Interviewer: The target is ribosomal protein L11 methyltransferase from a termite gut metagenome, possibly a single domain of it.

Target sequence: MNYLEFTFHTIPSTEIIHDVLSAVLGEVGFDSFMEHECGIKGYIPKEAFNKEAMEEALRDFPLDDVRISYIWQEAEDKDWNEEWEKNRQ

Starting nanobody, numbered sequentially like the target: QVQLVESGGGLVQAGGSLRLSCAASGSISSPYSMGWYRQAPGKQREVVATSISSGRTFYADSVKGRFTISRDNDKNTVDLQMNNLKPEDTADYYCRAGVRPGPGIRRNYWGQGTQVTVSS

Predicted structure:
């Protein structure tokens, strides 16, 4: 089963924001997370991934004044380009 | 197998109080986070209150001053005291535990939910 790895960056970067972000992402199919400086990494099976659902959840993030951006890659591929997509909260 | 069991929901008149309790069973060792989320019909699940292992707590603005979260790390329980309840607090309330199954790895566990209905 192939996974996507997302690296989420949050501004501000706090334990509460990362905790709530993990909960929100779990509801859209992310099944595990890694601690990461200034954010978290999230893991989701390719067949469960729905970009619209994830972005809606980030837009509706329940904490005020939080900016969330991310890059992503396939877990098995090292030659991908980095892309930053920001969601203003 | 890990289970979270919520209790304490029910029907209450506006201005009343309820206390929700959540107990983790199974092989959960020291969750880094325990908290309460709620979901009204047709809406996205939202945080109500959460307590993380560093001692920090968070309350949604809509419940500040009315709700109090308390956590017992030895028993892996988390309670939510809800005072001065309002009809807009009506929702399914879900207990969440954030756990570390390995170094740096985090996962969510959710309870089945308990219904809170606040009548006007």
């Amino acid at each position: 089963m192939n996974y996507l790895e997302f690296t989420f960056h949050t501004i501000p970067s706090t334990e509460i924001i990362h905790d709530v972000l993990s909960a929100v992402l779990g509801e859209v199919g992310f099944d595990s997370f890694m601690e990461h400086e200034c954010g978290i990494k999230g893991y989701i099976p390719k067949e469960a991934f729905n970009k619209e659902a994830m972005e809606e959840a980030l837009r509706d993030f329940p904490l005020d004044d939080v900016r969330i951006s991310y890059i992503w890659q396939e877990a098995e591929d090292k030659d991908w380009n980095e892309e930053w997509e920001k969601n203003r909260q | 197998q890990v289970q979270l069991v919520e209790s304490g929901g029910g029907l209450v008149q506006a201005g009343g109080s309820l206390r929700l309790s959540c107990a983790a069973s199974g092989s959960i060792s020291s969750p880094y986070s325990m908290g309460w989320y709620r979901q009204a019909p047709g809406k996205q699940r939202e945080v109500v209150a959460t307590s993380i292992s560093s001692g920090r707590t968070f309350y949604a603005d809509s419940v500040k001053g009315r709700f109090t979260i308390s956590r017992d790390n030895d028993k892996n329980t988390v309670d939510l005291q809800m005072n001065n309840l309002k009809p807009e607090d009506t929702a399914d309330y879900y207990c969440r535990a954030g756990v570390r199954p390995g170094p740096g790895i985090r996962r969510n566990y959710w309870g089945q939910g308990t219904q809170v209905t606040v009548s006007s």

The structures and binding outcomes here come from computer prediction, not measurement.

What does S54I/R56S/R106K do to the binder?

Designer: Predicted binding is much weaker. In CDR2, I54 cannot keep serine's hydrogen bond to target E15, though binder S53 picks one up, and S56 loses a marginal contact. In CDR3, K106 keeps the backbone hydrogen bond to target F33 but loses arginine's salt bridge to target E35. Any of these losses could contribute.

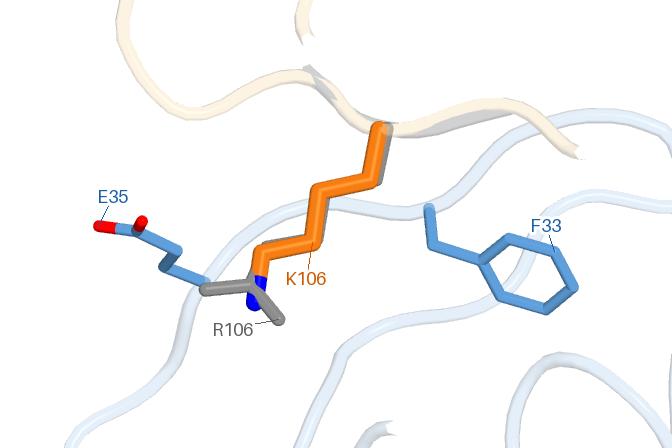
R106K beside target F33 and E35, with the old side chain gray, the new one orange and target residues blue. Each close-up shows one of several predicted models, with close polar atoms joined by dashes; the text counts only contacts that most of the models share.

Interviewer: What about R56M/I105F/R106E?

Designer: It scores below the starting design. M56 settles against target I16, and F105 against target M34 and W80. However, E106 gives up the salt bridge and brings negative charge near target D19, which may outweigh the added packing.

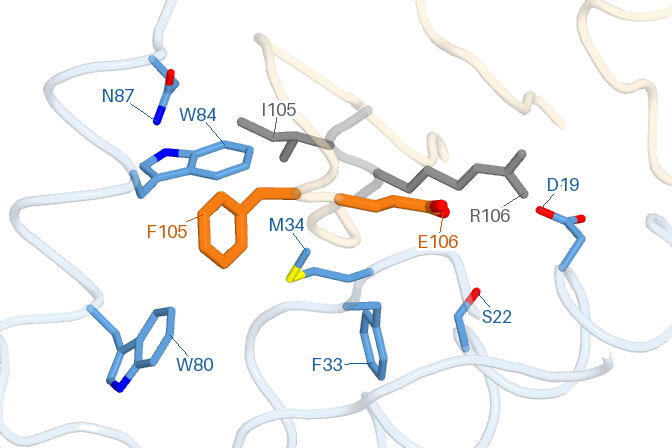
R106E and I105F with target D19, F33, M34 and W80.

Interviewer: And T57M, in CDR2?

Designer: The calculation is essentially indifferent. Both side chains only graze target I16, so there seems little to gain or lose.

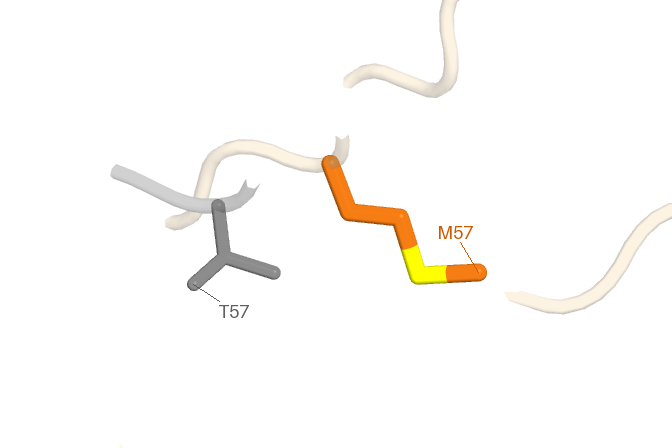
T57M, with no target residue near enough to draw.

Interviewer: How does Y32I/G104L/N108V fare?

Designer: It is strongly disfavored by the calculation, and the nanobody docks differently. G104's backbone hydrogen bond to target E35 disappears, as does N108's hydrogen bond to the backbone of target S22. In CDR1, I32 now lies against target D60. With everything rearranged, no single substitution can be blamed.

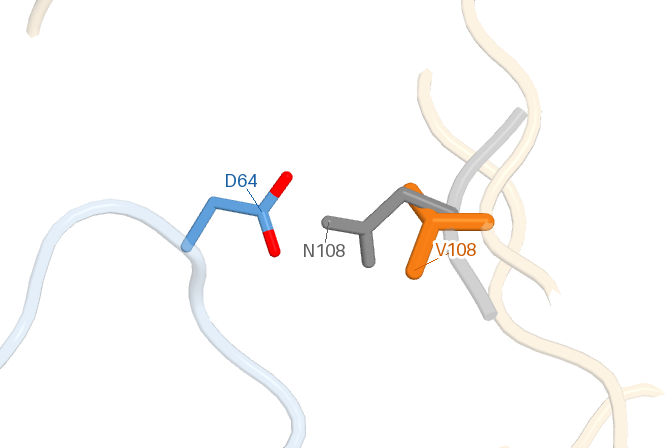
N108V near target D64, with the old binder overlaid on the new pose.

Interviewer: What happens with F58M?

Designer: It scores about level with the start. Methionine covers target I16 and L63 as phenylalanine does, suggesting that this CDR2 position needs no aromatic ring. Binder S54 loses its hydrogen bond to target E15 without evident cost.

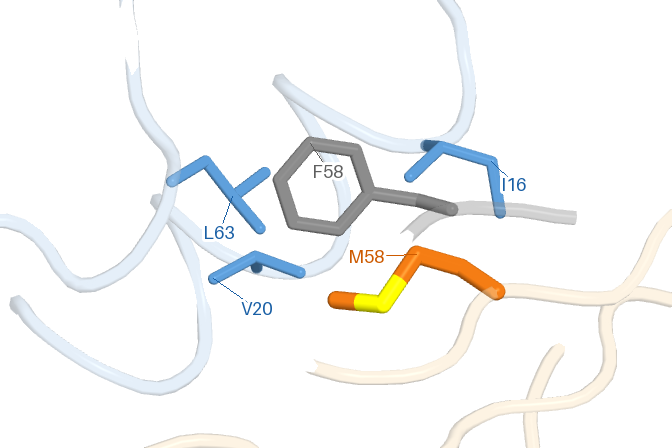
F58M with target I16, V20 and L63.

Interviewer: And S33L, in CDR1?

Designer: That is predicted to destabilize the complex greatly. Serine hydrogen-bonds to target D19, which leucine's side chain cannot do. L33 rests on target A23 instead, the pose shifts, and framework R45 loses its salt bridge to target E27. The small polar residue probably helps seat the nanobody.

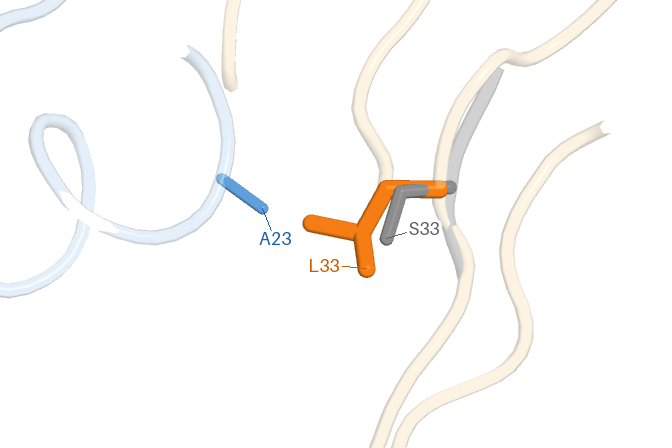
S33L near target A23, with the old binder overlaid on the new pose.

Interviewer: What does N108L do alone?

Designer: Predicted binding is far weaker, and no reliable pose emerges. Leucine is close to asparagine in size but lacks the amide that bonds to target S22's backbone, so that bond looks important.

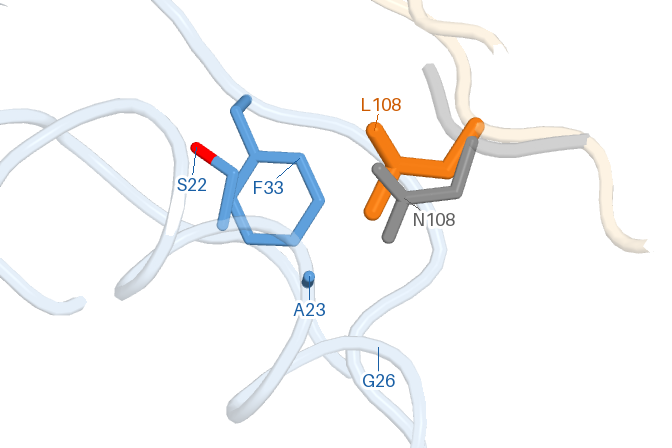
N108L overlaid on the earlier pose, near target S22, A23, G26 and F33.

Interviewer: How about S54N/R106H/N108Y?

Designer: It scores far below the start. The model cannot place this binder confidently, so there are no new contacts to interpret. The replaced side chains all make polar contacts in the starting design, with target E15, E35 and S22 respectively.

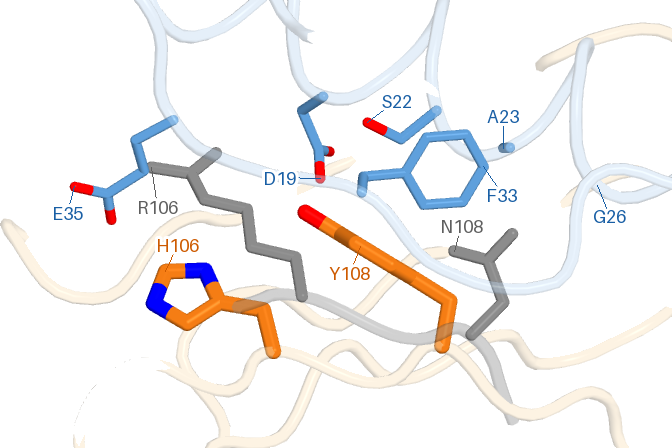
R106H and N108Y overlaid on the earlier pose, near target S22, F33 and E35.

Interviewer: And N108Q?

Designer: It is favored by the calculation and becomes the working design. Glutamine retains an amide and the bond to target S22's backbone. Meanwhile, binder Y32 gains a hydrogen bond to target D19 and binder T50 loses one. That exchange does not clearly explain the gain.

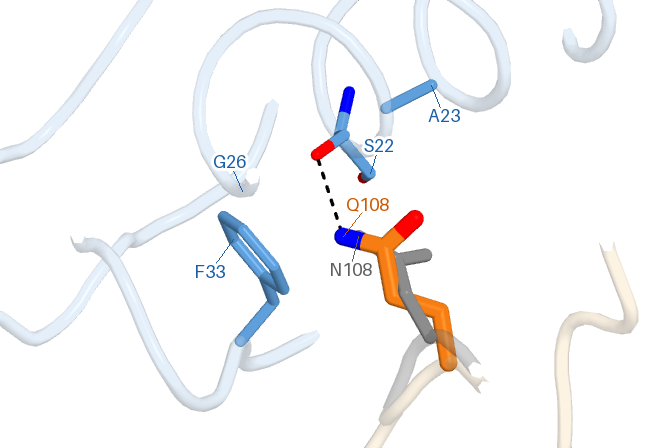
N108Q near target S22 and F33, with the old binder overlaid on the new pose.

Interviewer: What does R106W do on that background?

Designer: It is computed to be highly unfavorable. Tryptophan spreads over target H18, S22, F33, E35 and I40, but the E35 salt bridge goes. Binder Y32 also loses its bond to target D19, and binder I105 leaves target M34. The broader packing apparently fails to compensate.

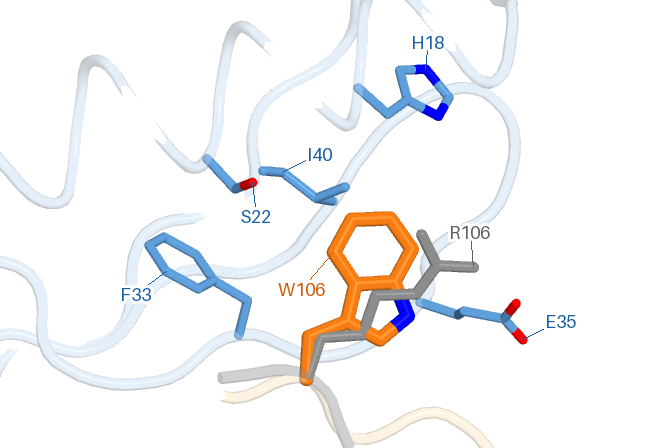
R106W with target H18, S22, F33, E35 and I40.

Interviewer: And T50V/P101V/R106W?

Designer: Predicted binding is stronger, making this the working design. V50 puts a nonpolar side chain against target I16, which threonine only brushes. In CDR3, V101 reaches target W80 and N81, where proline has no lasting contact. W106 covers the same general patch as before, now contacting target M34 and hydrogen-bonding to S22.

Since tryptophan alone is unfavorable, one or both valines seem to be needed, perhaps letting the loop settle differently. Their contributions cannot be separated.

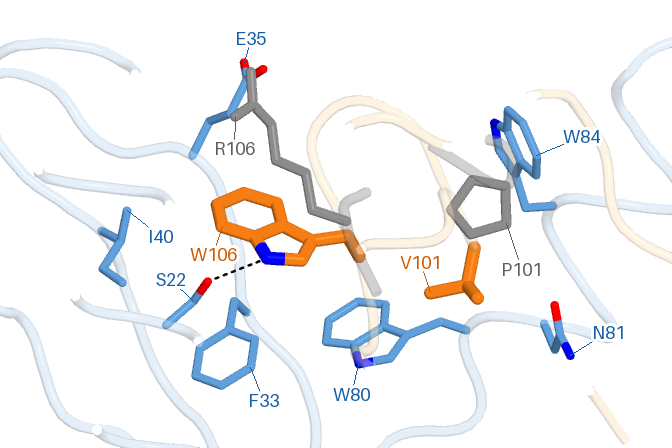
R106W and P101V with target S22, F33, E35, I40, W80 and N81.

Interviewer: What about the reversion Q108N?

Designer: It scores above the working design and replaces it. With the three new substitutions present, glutamine only skims the surface around target S22, whereas asparagine restores the hydrogen bond to its backbone. The preferred amide length seems to depend on the surrounding residues.

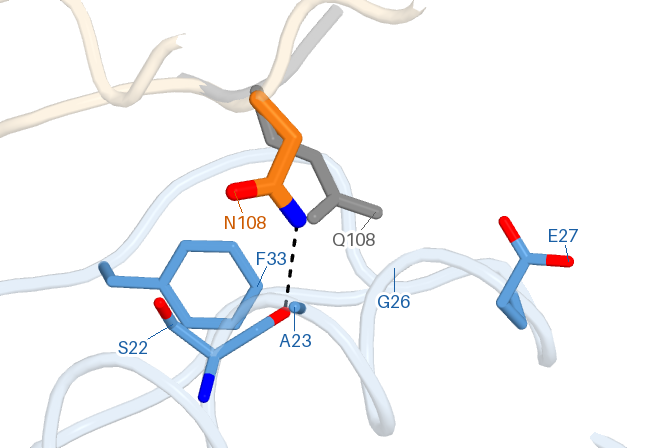
Q108N with target S22, A23, G26, E27 and F33.

Interviewer: How does W106L compare?

Designer: It is disfavored by the calculation. Leucine keeps the backbone bond to target F33 and some packing, but loses target S22, M34 and I40. Hydrophobicity alone appears insufficient, as the indole offers both breadth and a hydrogen-bond donor.

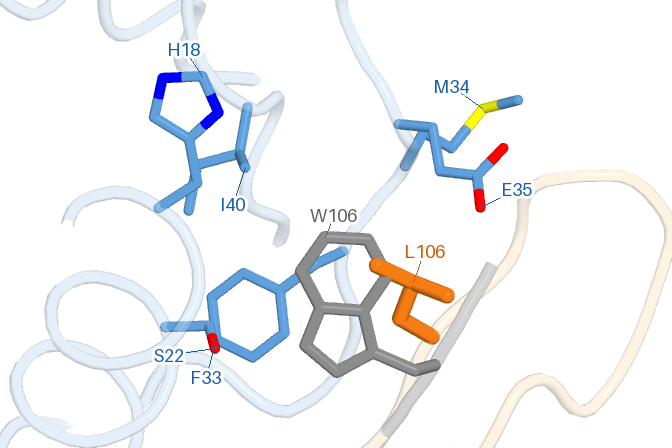
W106L with target S22, F33, M34, E35 and I40.

Interviewer: And F58N?

Designer: Predicted binding hardly changes, so phenylalanine stays. Asparagine still touches target I16 but not L63, while framework Q44 gains a hydrogen bond to target D60. The L63 contact may be dispensable.

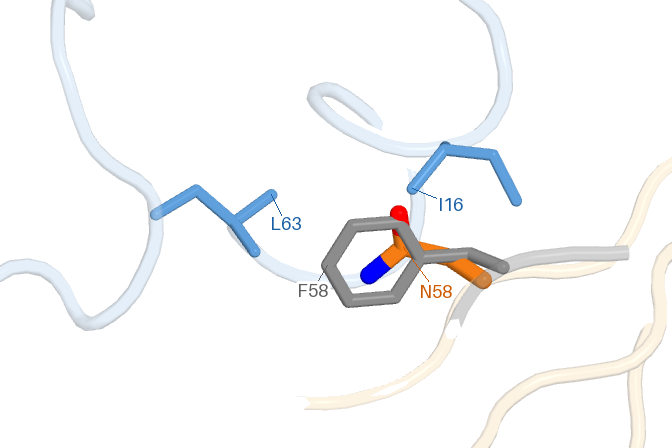
F58N with target I16 and L63.

Interviewer: What does N108H do?

Designer: It is predicted to destabilize the complex substantially. Histidine lies against target S22 and F33 without the hydrogen bond to S22's backbone. Polarity alone is probably not enough, and the ring may have the wrong geometry.

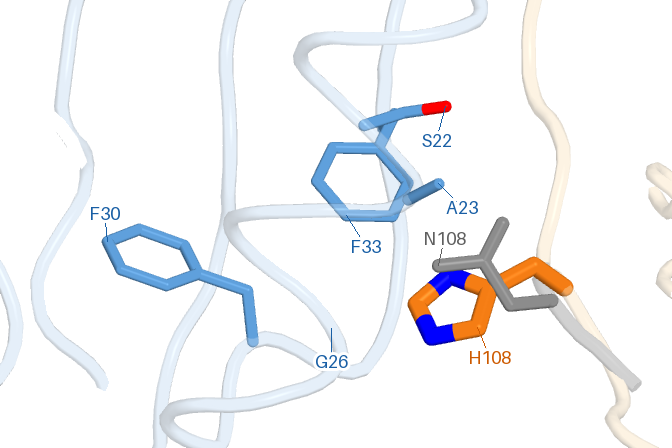
N108H with target S22, A23, G26, F30 and F33.

Interviewer: How about S54G/W106E/R107Y?

Designer: It scores far below the working design. G54 loses the bond to target E15. E106 sacrifices tryptophan's packing and again puts an acid near target D19. Y107 adds target D31 to the existing S32 contact. The change at 106 is a plausible cause, though it is not isolated.

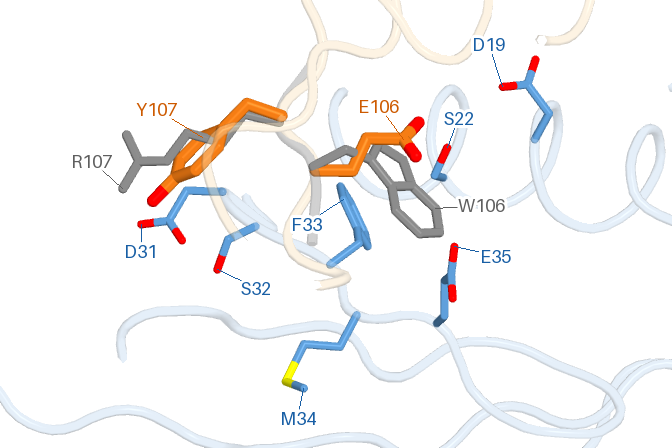
W106E and R107Y with target D19, D31, S32, F33 and E35.

Interviewer: And R107K?

Designer: It is computed to be about neutral, and arginine stays. Both long, positive side chains rest against target S32, suggesting that arginine's guanidinium group is not essential here.

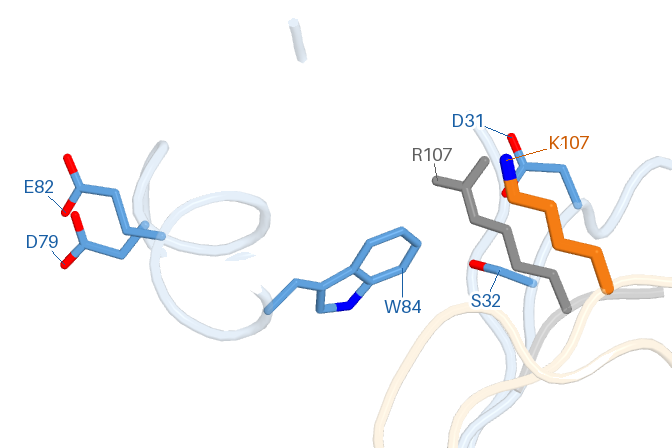
R107K with target D31, S32, D79, E82 and W84.

Interviewer: Which design is best overall?

Designer: The one carrying T50V/P101V/R106W, with N108 restored. Its predicted binding is much stronger than the start's, and its modelled interface is confident.

Its sequence: QVQLVESGGGLVQAGGSLRLSCAASGSISSPYSMGWYRQAPGKQREVVAVSISSGRTFYADSVKGRFTISRDNDKNTVDLQMNNLKPEDTADYYCRAGVRVGPGIWRNYWGQGTQVTVSS

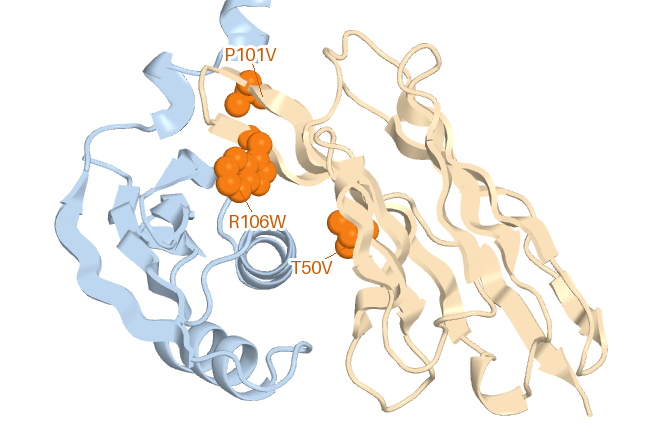
The final complex, with the target pale blue, the binder pale orange and side chains that differ from the start as orange spheres.

Interviewer: What does this target want from a binder?

Designer: The predictions favor polar anchors along the target helix that carries D19 and S22. Binder S33 bonds to target D19, and an amide at binder 108, asparagine in the best design, bonds to target S22's backbone. Binder R96 and R45 form salt bridges with target D19 and E27, although neither is varied.

In CDR3, the backbones of binder G104 and W106 pair with the target strand at E35 and F33. Position 106 suits arginine in the starting context, or tryptophan when accompanied by V50 and V101, which in the best design contact target I16 and W84. Binder positions 57, 58 and 107 tolerate the substitutions tried.

The calculations argue against leucine at binder 33, replacing the amide at 108, and shrinking W106 to leucine. An acid at 106, close to target D19, is probably best avoided too.